Designing a minibinder for nucleoid-associated protein F4038_02990

A methionine sits near the start of a helix in nucleoid-associated protein F4038_02990, from the Terrabacteria group, its oily side chain surrounded by aspartates and glutamates. This mix of nonpolar and acidic surface is the site for the 83-residue minibinder in this ranked series of variants. All structures and binding outcomes here come from computation, and none from measurement.

Target sequence: MFRPARSNKTRGQGVAGAGGFSPDMLRRAQELQTQLAEAQDELKEATVEASVGGGVVSVRLGGDHKLREVTIDPDVVDPDDTEMLQDLILAAVNEAQDRLEEMQQERMSGLTDGLSLPGLQ

Starting binder sequence: SLEEEIKEVMKLIEEGKLEDPAEVKAYMAAGEKAIEEKKKMLKEHPESAELRKLVNMLLRLLARLLARLIEVRPKKRAEEANN

Modelled complex:
């Protein structure tokens, strides 16, 4: 009763009496959908790199979670100590997975920050 | 000695005592610097089994330090999800 309008938050007061069908809201929703689809396509093509041991083992991981490249410095290949190489590879691959998750979240978060969504909190 | 320092840091990791990501990164940076130095010396003395042992110990340490960093590093997305 304090506020003179029923609500200035656009509840049920559209042009045709159906606020959910505003042409401006539909157009902006379609633009957002297009932008999100383009971002998802970009994420699939993206890669990250991780290395360990000062670069003696490096991996490149794609957005599809498949390794695209593994680089091993021949100087760390020791037939008498394969456990060291195993640990280096495990560390590099696990770091690459963490970096991929960070990159994908940063790109999606940056897109939603740049997109003004009605009612988004 | 370097060998003793490497063993001490490895023990801290095994005991779960190295919990601060900044401290883990500091050990990683020191280990990477030590590896670069010892690899240069190994190029001058490629027959040295002692230098090769030190380089291999440093490589194992760096792998364990990175694995530890992954364990203790907070994930930024979890903290931003509260925002």
């Amino acid at each position: 009763m304090f506020r003179p309008a029923r609500s200035n938050k656009t509840r049920g007061q559209g042009v045709a009496g159906a606020g959910g069908f505003s042409p401006d809201m539909l157009r902006r929703a379609q633009e957002l959908q297009t932008q999100l689809a383009e971002a998802q396509d970009e994420l699939k093509e993206a890669t990250v790199e991780a290395s360990v041991g000062g670069g003696v083992v490096s991996v490149r991981l794609g957005g599809d979670h498949k390794l695209r490249e593994v680089t091993i410095d021949p100087d760390v290949v020791d037939p008498d100590d394969t456990e060291m190489l195993q640990d280096l590879i495990l560390a590099a691959v696990n770091e690459a997975q963490d970096r991929l998750e960070e990159m994908q979240q940063e790109r999606m978060s940056g897109l939603t920050d740049g997109l003004s969504l009605p009612g988004l909190q | 000695s370097l060998e003793e320092e490497i063993k001490e840091v490895m023990k801290l990791i095994e005991e779960g005592k190295l919990e601060d990501p900044a401290e883990v990164k500091a050990y990683m940076a020191a280990g990477e610097k030590a590896i670069e130095e010892k690899k240069k010396m190994l190029k001058e003395h490629p027959e040295s089994a002692e230098l090769r042992k030190l380089v291999n110990m440093l490589l194992r340490l760096l792998a364990r330090l990175l694995a530890r960093l992954i364990e203790v590093r907070p994930k930024k997305r979890a903290e931003e999800a509260n925002n």

The starting binder meets the target mainly through its third helix. Binder residues N56, L59 and R60 gather around that methionine, M84, while A63, L66 and I70 follow the target helix. In the loop beyond, the binder's R73 pairs with target E95 and D98. Each design below adds mutations to the best design so far and is compared with it.

1. E32->Q is predicted to destabilize the complex and is not kept. In the binder's second helix, E32 only grazes target G54, yet with glutamine there the binder has no reliable modelled position on the target. The mutation removes a negative charge, but so faint a contact does not explain the result.

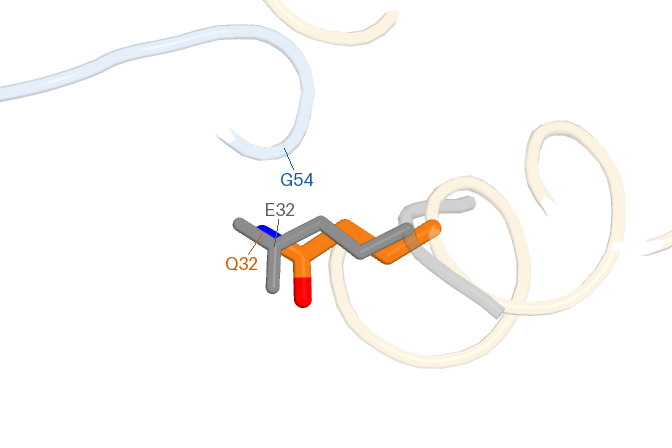
E32->Q near target G54, with the old side chain in gray, the new one in orange and the target in blue. Each close-up shows one of several predicted models, with close polar atoms joined by dashes; the text goes by what most predictions agree on, which may be fewer bonds.

2. A67->M/I70->G is predicted to bind more tightly and becomes the best design so far. On the third helix, A67 has no steady partner, whereas methionine reaches target A91. Glycine gives up the isoleucine's packing against target N94 and E95 and just brushes D98. Elsewhere, binder R64 gains a salt bridge to target D87, and binder K39 loses its bridge to target D73. The added nonpolar contact may help, but neither mutation can be credited alone.

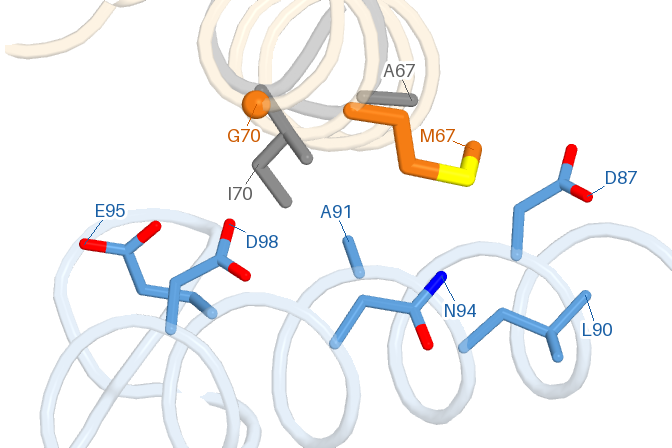
A67->M/I70->G with target D87, L90, A91, N94, E95 and D98.

3. R73->E is predicted to destabilize the complex severely and is dropped. The loop arginine forms salt bridges with target E95 and D98, and with glutamate no dependable binding arrangement emerges. Placing an acid beside these acids probably turns attraction into repulsion.

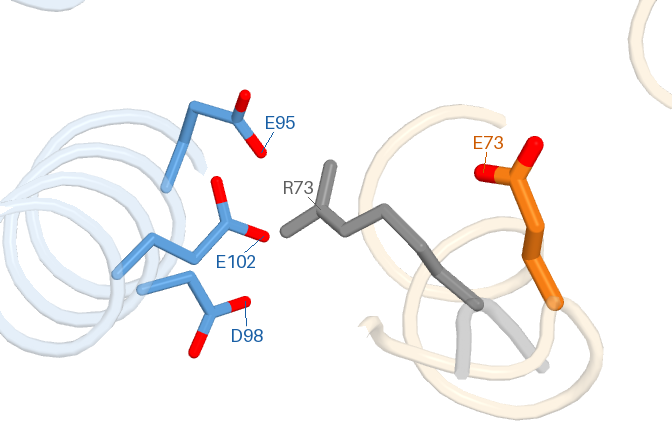
R73->E with target E95, D98 and E102.

4. With A63->Y, the design is predicted to bind much more weakly, so alanine stays. Its methyl group, midway along the third helix, lies against target D87 and L88. The tyrosine variant cannot be placed with confidence, likely because the helices approach too closely here to admit a ring.

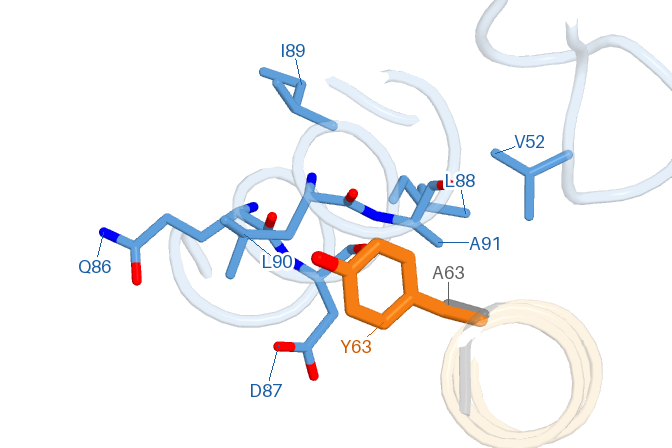
A63->Y laid onto the earlier design's pose, with target residues including D87, L88 and A91.

5. L59->R leaves predicted binding about the same and is not carried forward. Leucine rests on target G53, V56 and M84. Arginine keeps G53 and V56 but trades M84 for V76, while binder M67 picks up target L90. The arginine's long carbon stem may stand in for leucine on this nonpolar patch.

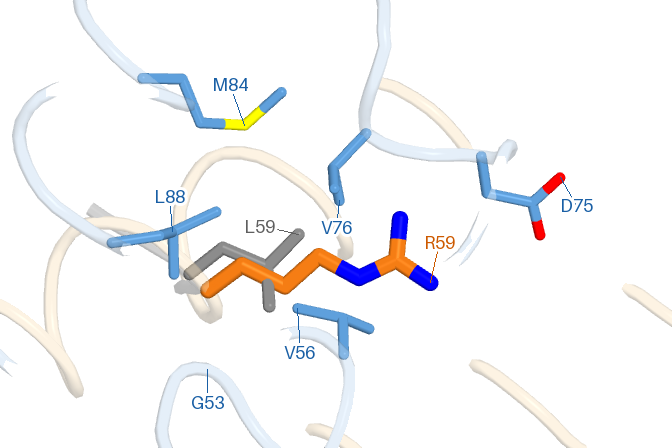
L59->R with target G53, V56, D75, V76, M84 and L88.

6. R52->Y is predicted to destabilize the complex greatly and is set aside. R52, early in the third helix, makes only glancing contact with D75 in a target loop, and the tyrosine design finds no convincing fit. A positive charge near this acidic loop may matter more than the light contact suggests.

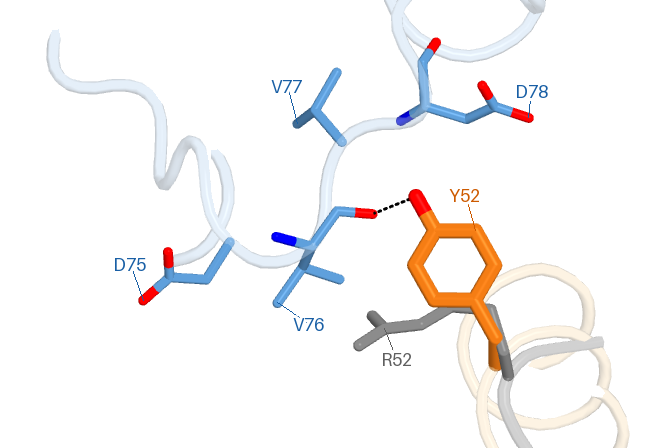
R52->Y beside target D75, V76, V77 and D78.

7. R52->K is predicted to stabilize the complex and joins the best design so far. Where arginine merely skims target D75, lysine donates a hydrogen bond to that residue's backbone. Binder M67 also gains contact with target L90. Lysine keeps the positive charge, and its compact tip seems to suit the loop better.

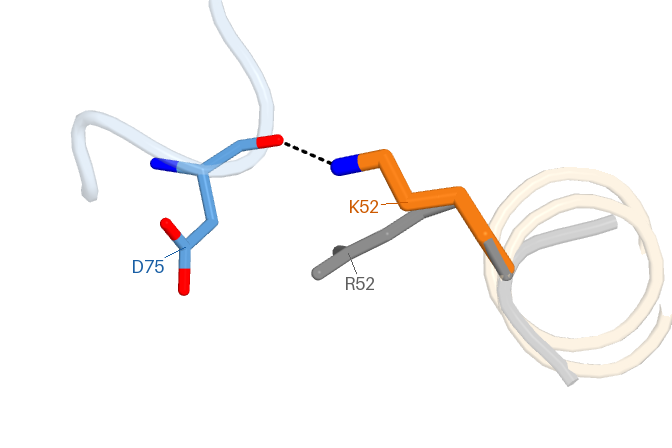
R52->K beside target D75.

8. The L66->R/K76->H design is predicted to bind far more weakly, and neither mutation is kept. Binder L66 lies against target A91 and E95, while K76, in the binder's fourth helix, has no lasting contact. Together the mutations leave the binder's placement uncertain. Crowding at position 66 is a plausible cause, though the effects cannot be separated.

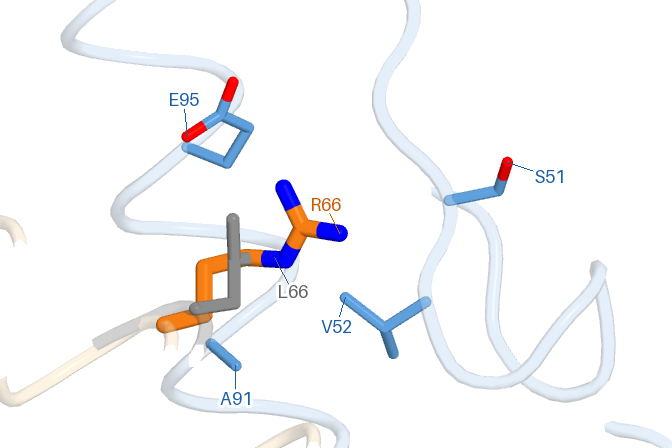
L66->R with target S51, V52, A91 and E95.

9. R60->K is predicted to destabilize the complex, so arginine remains. Both side chains lean on target M84 from the third helix, but the salt bridge moves from target E83 to D81. Since the charge is unchanged, the difference may lie in arginine's longer reach and broad, flat head.

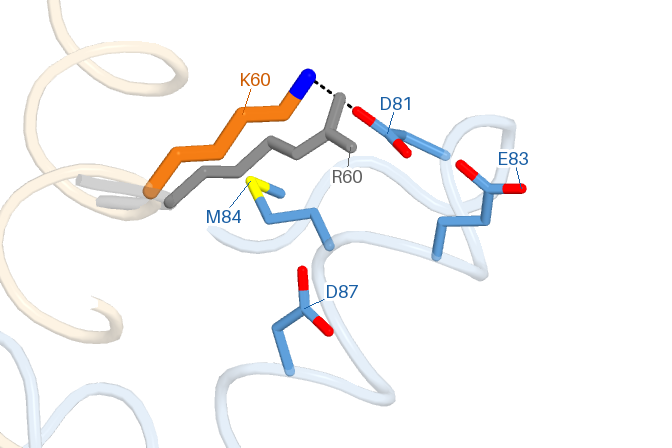
R60->K with target D81, E83, M84 and D87.

10. L66->T makes little difference to predicted stability, and leucine is retained. Threonine preserves the contacts with target A91 and E95 and adds V52. Meanwhile, binder R60 loses its salt bridge to target E83, and binder M67 slips off target L90. A small, neutral side chain appears acceptable here, perhaps because these gains and losses balance.

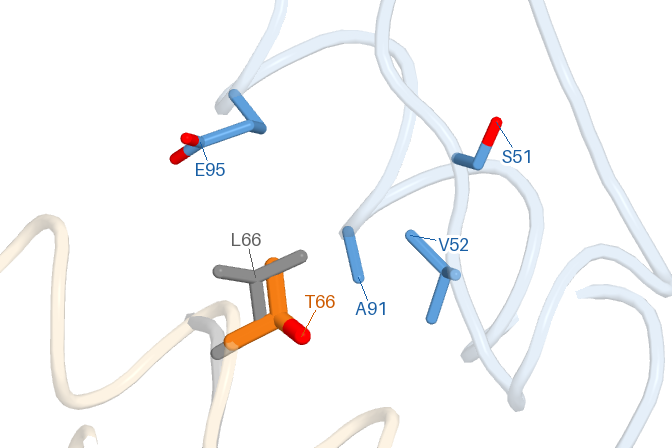
L66->T with target S51, V52, A91 and E95.

11. With L66->E, the design is predicted to bind much more weakly and is discarded. Glutamate touches target A91 and E95 just as leucine does, but it brings a negative charge close to that of E95. Given that polar threonine is tolerated, repulsion is a likelier cause than the loss of an oily side chain.

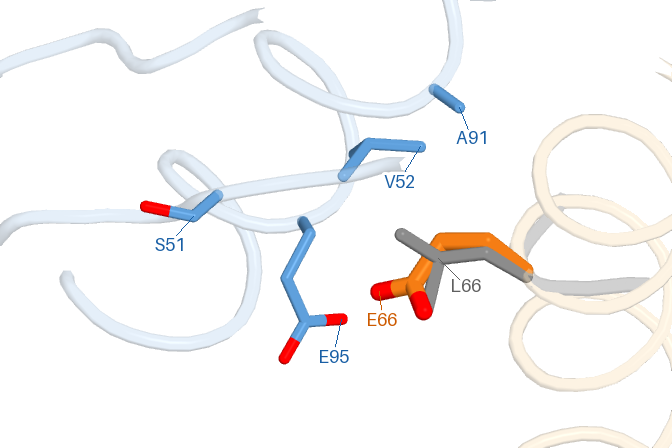
L66->E with target S51, V52, A91 and E95.

12. K52->M is predicted to destabilize the complex sharply, so lysine stays. Methionine is similarly slender, but it is uncharged and cannot donate lysine's hydrogen bond to the backbone of target D75. No trustworthy bound structure results. Taken with the arginine and tyrosine designs, this suggests that the position needs a positively charged tip.

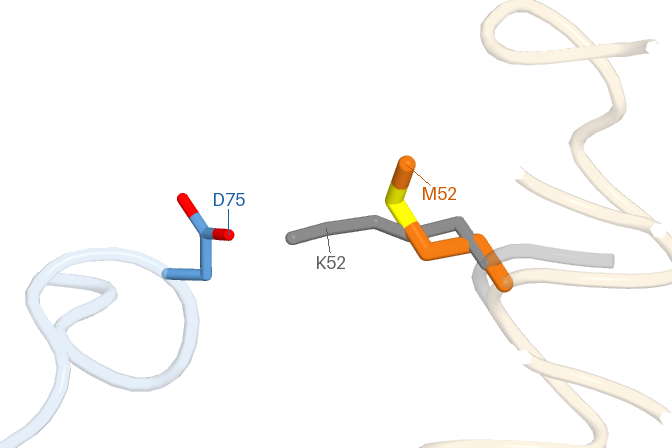
K52->M beside target D75.

13. The R73->K design is predicted to bind far more weakly and is not kept. Arginine bridges target E95 and D98, whereas lysine makes no steady contact with the target. A new salt bridge from binder K76 to target E106 does not make up the loss. Positive charge alone seems insufficient, probably because spanning these acids takes arginine's length and forked end.

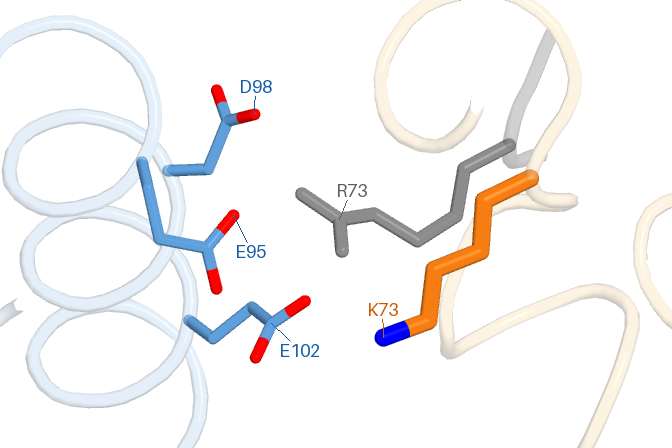
R73->K with target E95, D98 and E102.

14. With L59->Y, the design is predicted to bind much more tightly and becomes the best design so far. Tyrosine retains leucine's contacts with target G53, V56 and M84 and extends to V76 and L88. Binder N56 also gains a hydrogen bond to target D78. Glycine has no side chain, so G53 may leave room for a flat ring to cover this patch more fully than leucine or arginine can.

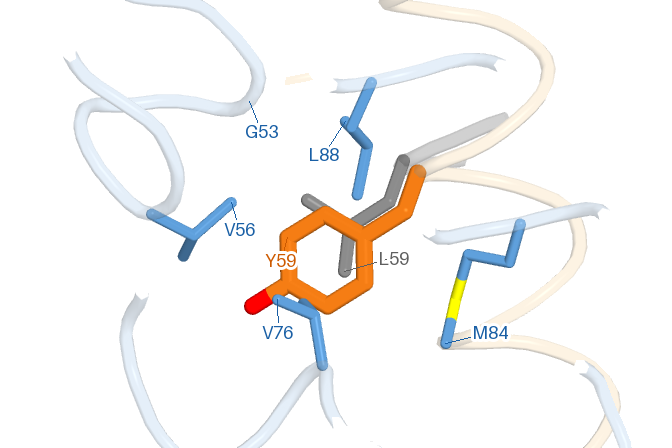
L59->Y with target G53, V56, V76, M84 and L88.

15. R60->Y/K75->R is predicted to destabilize the complex greatly, and both mutations are dropped. At this stage binder R60 forms salt bridges with target E83 and D87 while lying across M84, and K75 in the binder's loop has no regular partner. The variant has no reliable docked position. These contacts point toward position 60, but this design alone cannot settle the cause.

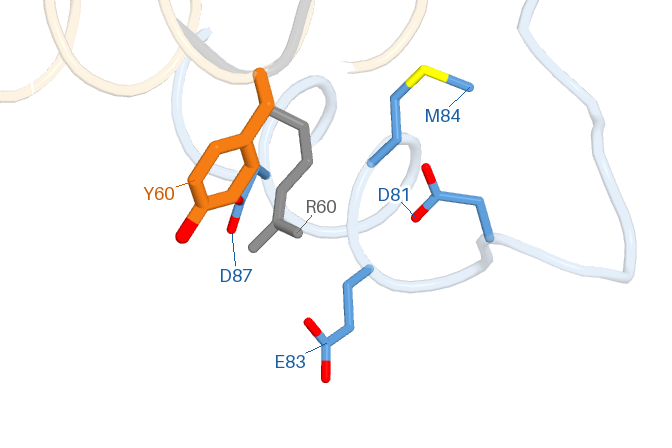
R60->Y laid onto the earlier design's pose, with target D81, E83, M84 and D87.

16. The M67->I design is predicted to bind about as tightly, so methionine remains. Both side chains nestle against target L90 and A91, although the isoleucine design lacks the hydrogen bond from binder N56 to target D78. This spot seems to accept either a flexible or a branched nonpolar side chain.

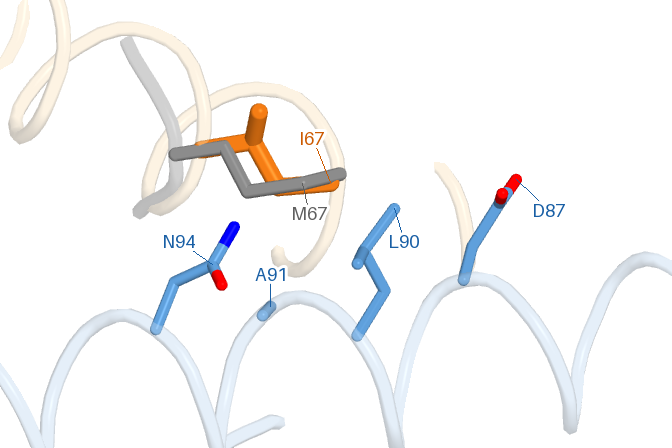
M67->I with target D87, L90, A91 and N94.

17. R60->Y on its own is predicted to destabilize the complex severely and is rejected. Tyrosine cannot replace the salt bridges to target E83 and D87, and the binder again lacks a credible placement. This mutation is therefore enough to cause a large predicted loss without K75->R. The order of arginine, then lysine, then tyrosine suggests that both charge and shape count here.

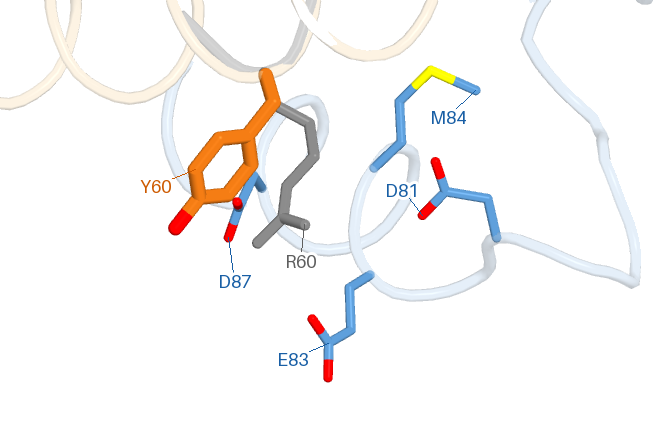
R60->Y alone, laid onto the earlier design's pose, with target D81, E83, M84 and D87.

18. R77->K leaves predicted stability essentially unchanged and is not adopted. From the binder's fourth helix, arginine rests against target Q105, which lysine scarcely reaches. This contact at the edge of the site appears to contribute little.

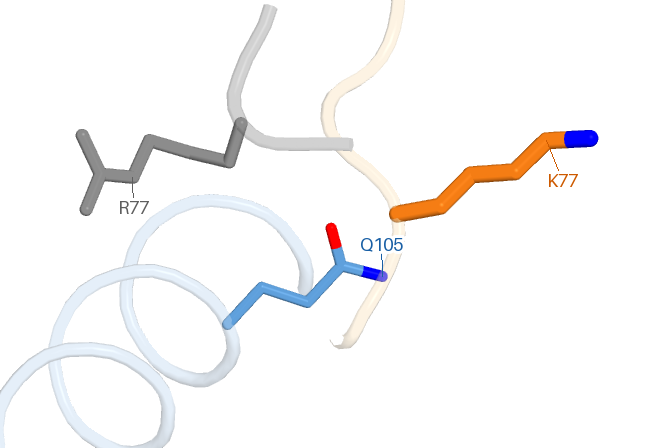
R77->K near target Q105, with the old binder laid onto the new pose.

The best design overall is design 14, which carries R52->K/L59->Y/A67->M/I70->G and is predicted to bind much more tightly than the start, with a confidently modelled interface.

Final binder sequence: SLEEEIKEVMKLIEEGKLEDPAEVKAYMAAGEKAIEEKKKMLKEHPESAELKKLVNMLYRLLARLLMRLGEVRPKKRAEEANN

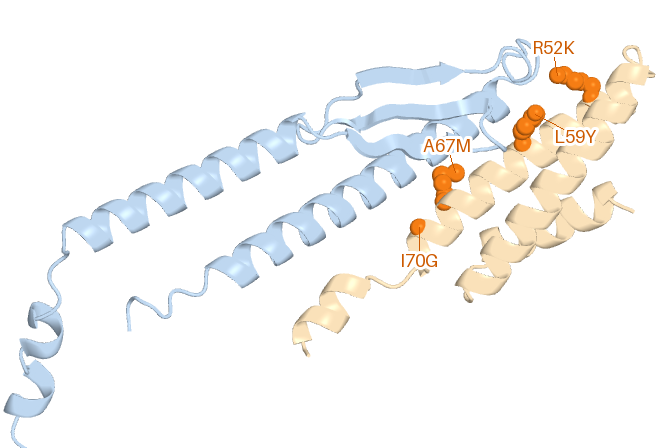
The whole final complex, with the target in pale blue, the binder in pale orange and the side chains that differ from the start as orange spheres.

For this target, the predictions favor a binder helix with a closely fitted nonpolar face. Tyrosine does best at binder position 59, covering target G53, V56, V76, M84 and L88, while position 63 suits a small alanine. Position 66 takes an uncharged leucine or threonine, and position 67 a methionine or isoleucine against target L90 and A91. Glycine at 70 is compatible with this face, though its own contribution is untested.

Around that face, the predictions favor particular positive residues on the binder: lysine at 52 for the backbone of target D75, arginine at 60 for E83 and D87, and arginine at 73 for E95 and D98. Binder N56 and R64 add polar contacts with target D78 and D87, respectively. The changes to avoid are acids at binder positions 66 and 73, a bulky ring at 63, loss of charge at 52 or 60 and, for unclear reasons, glutamine at 32. Arginine and lysine appear interchangeable at the peripheral position 77, but at 52, 60 and 73 the choice between them changes predicted binding.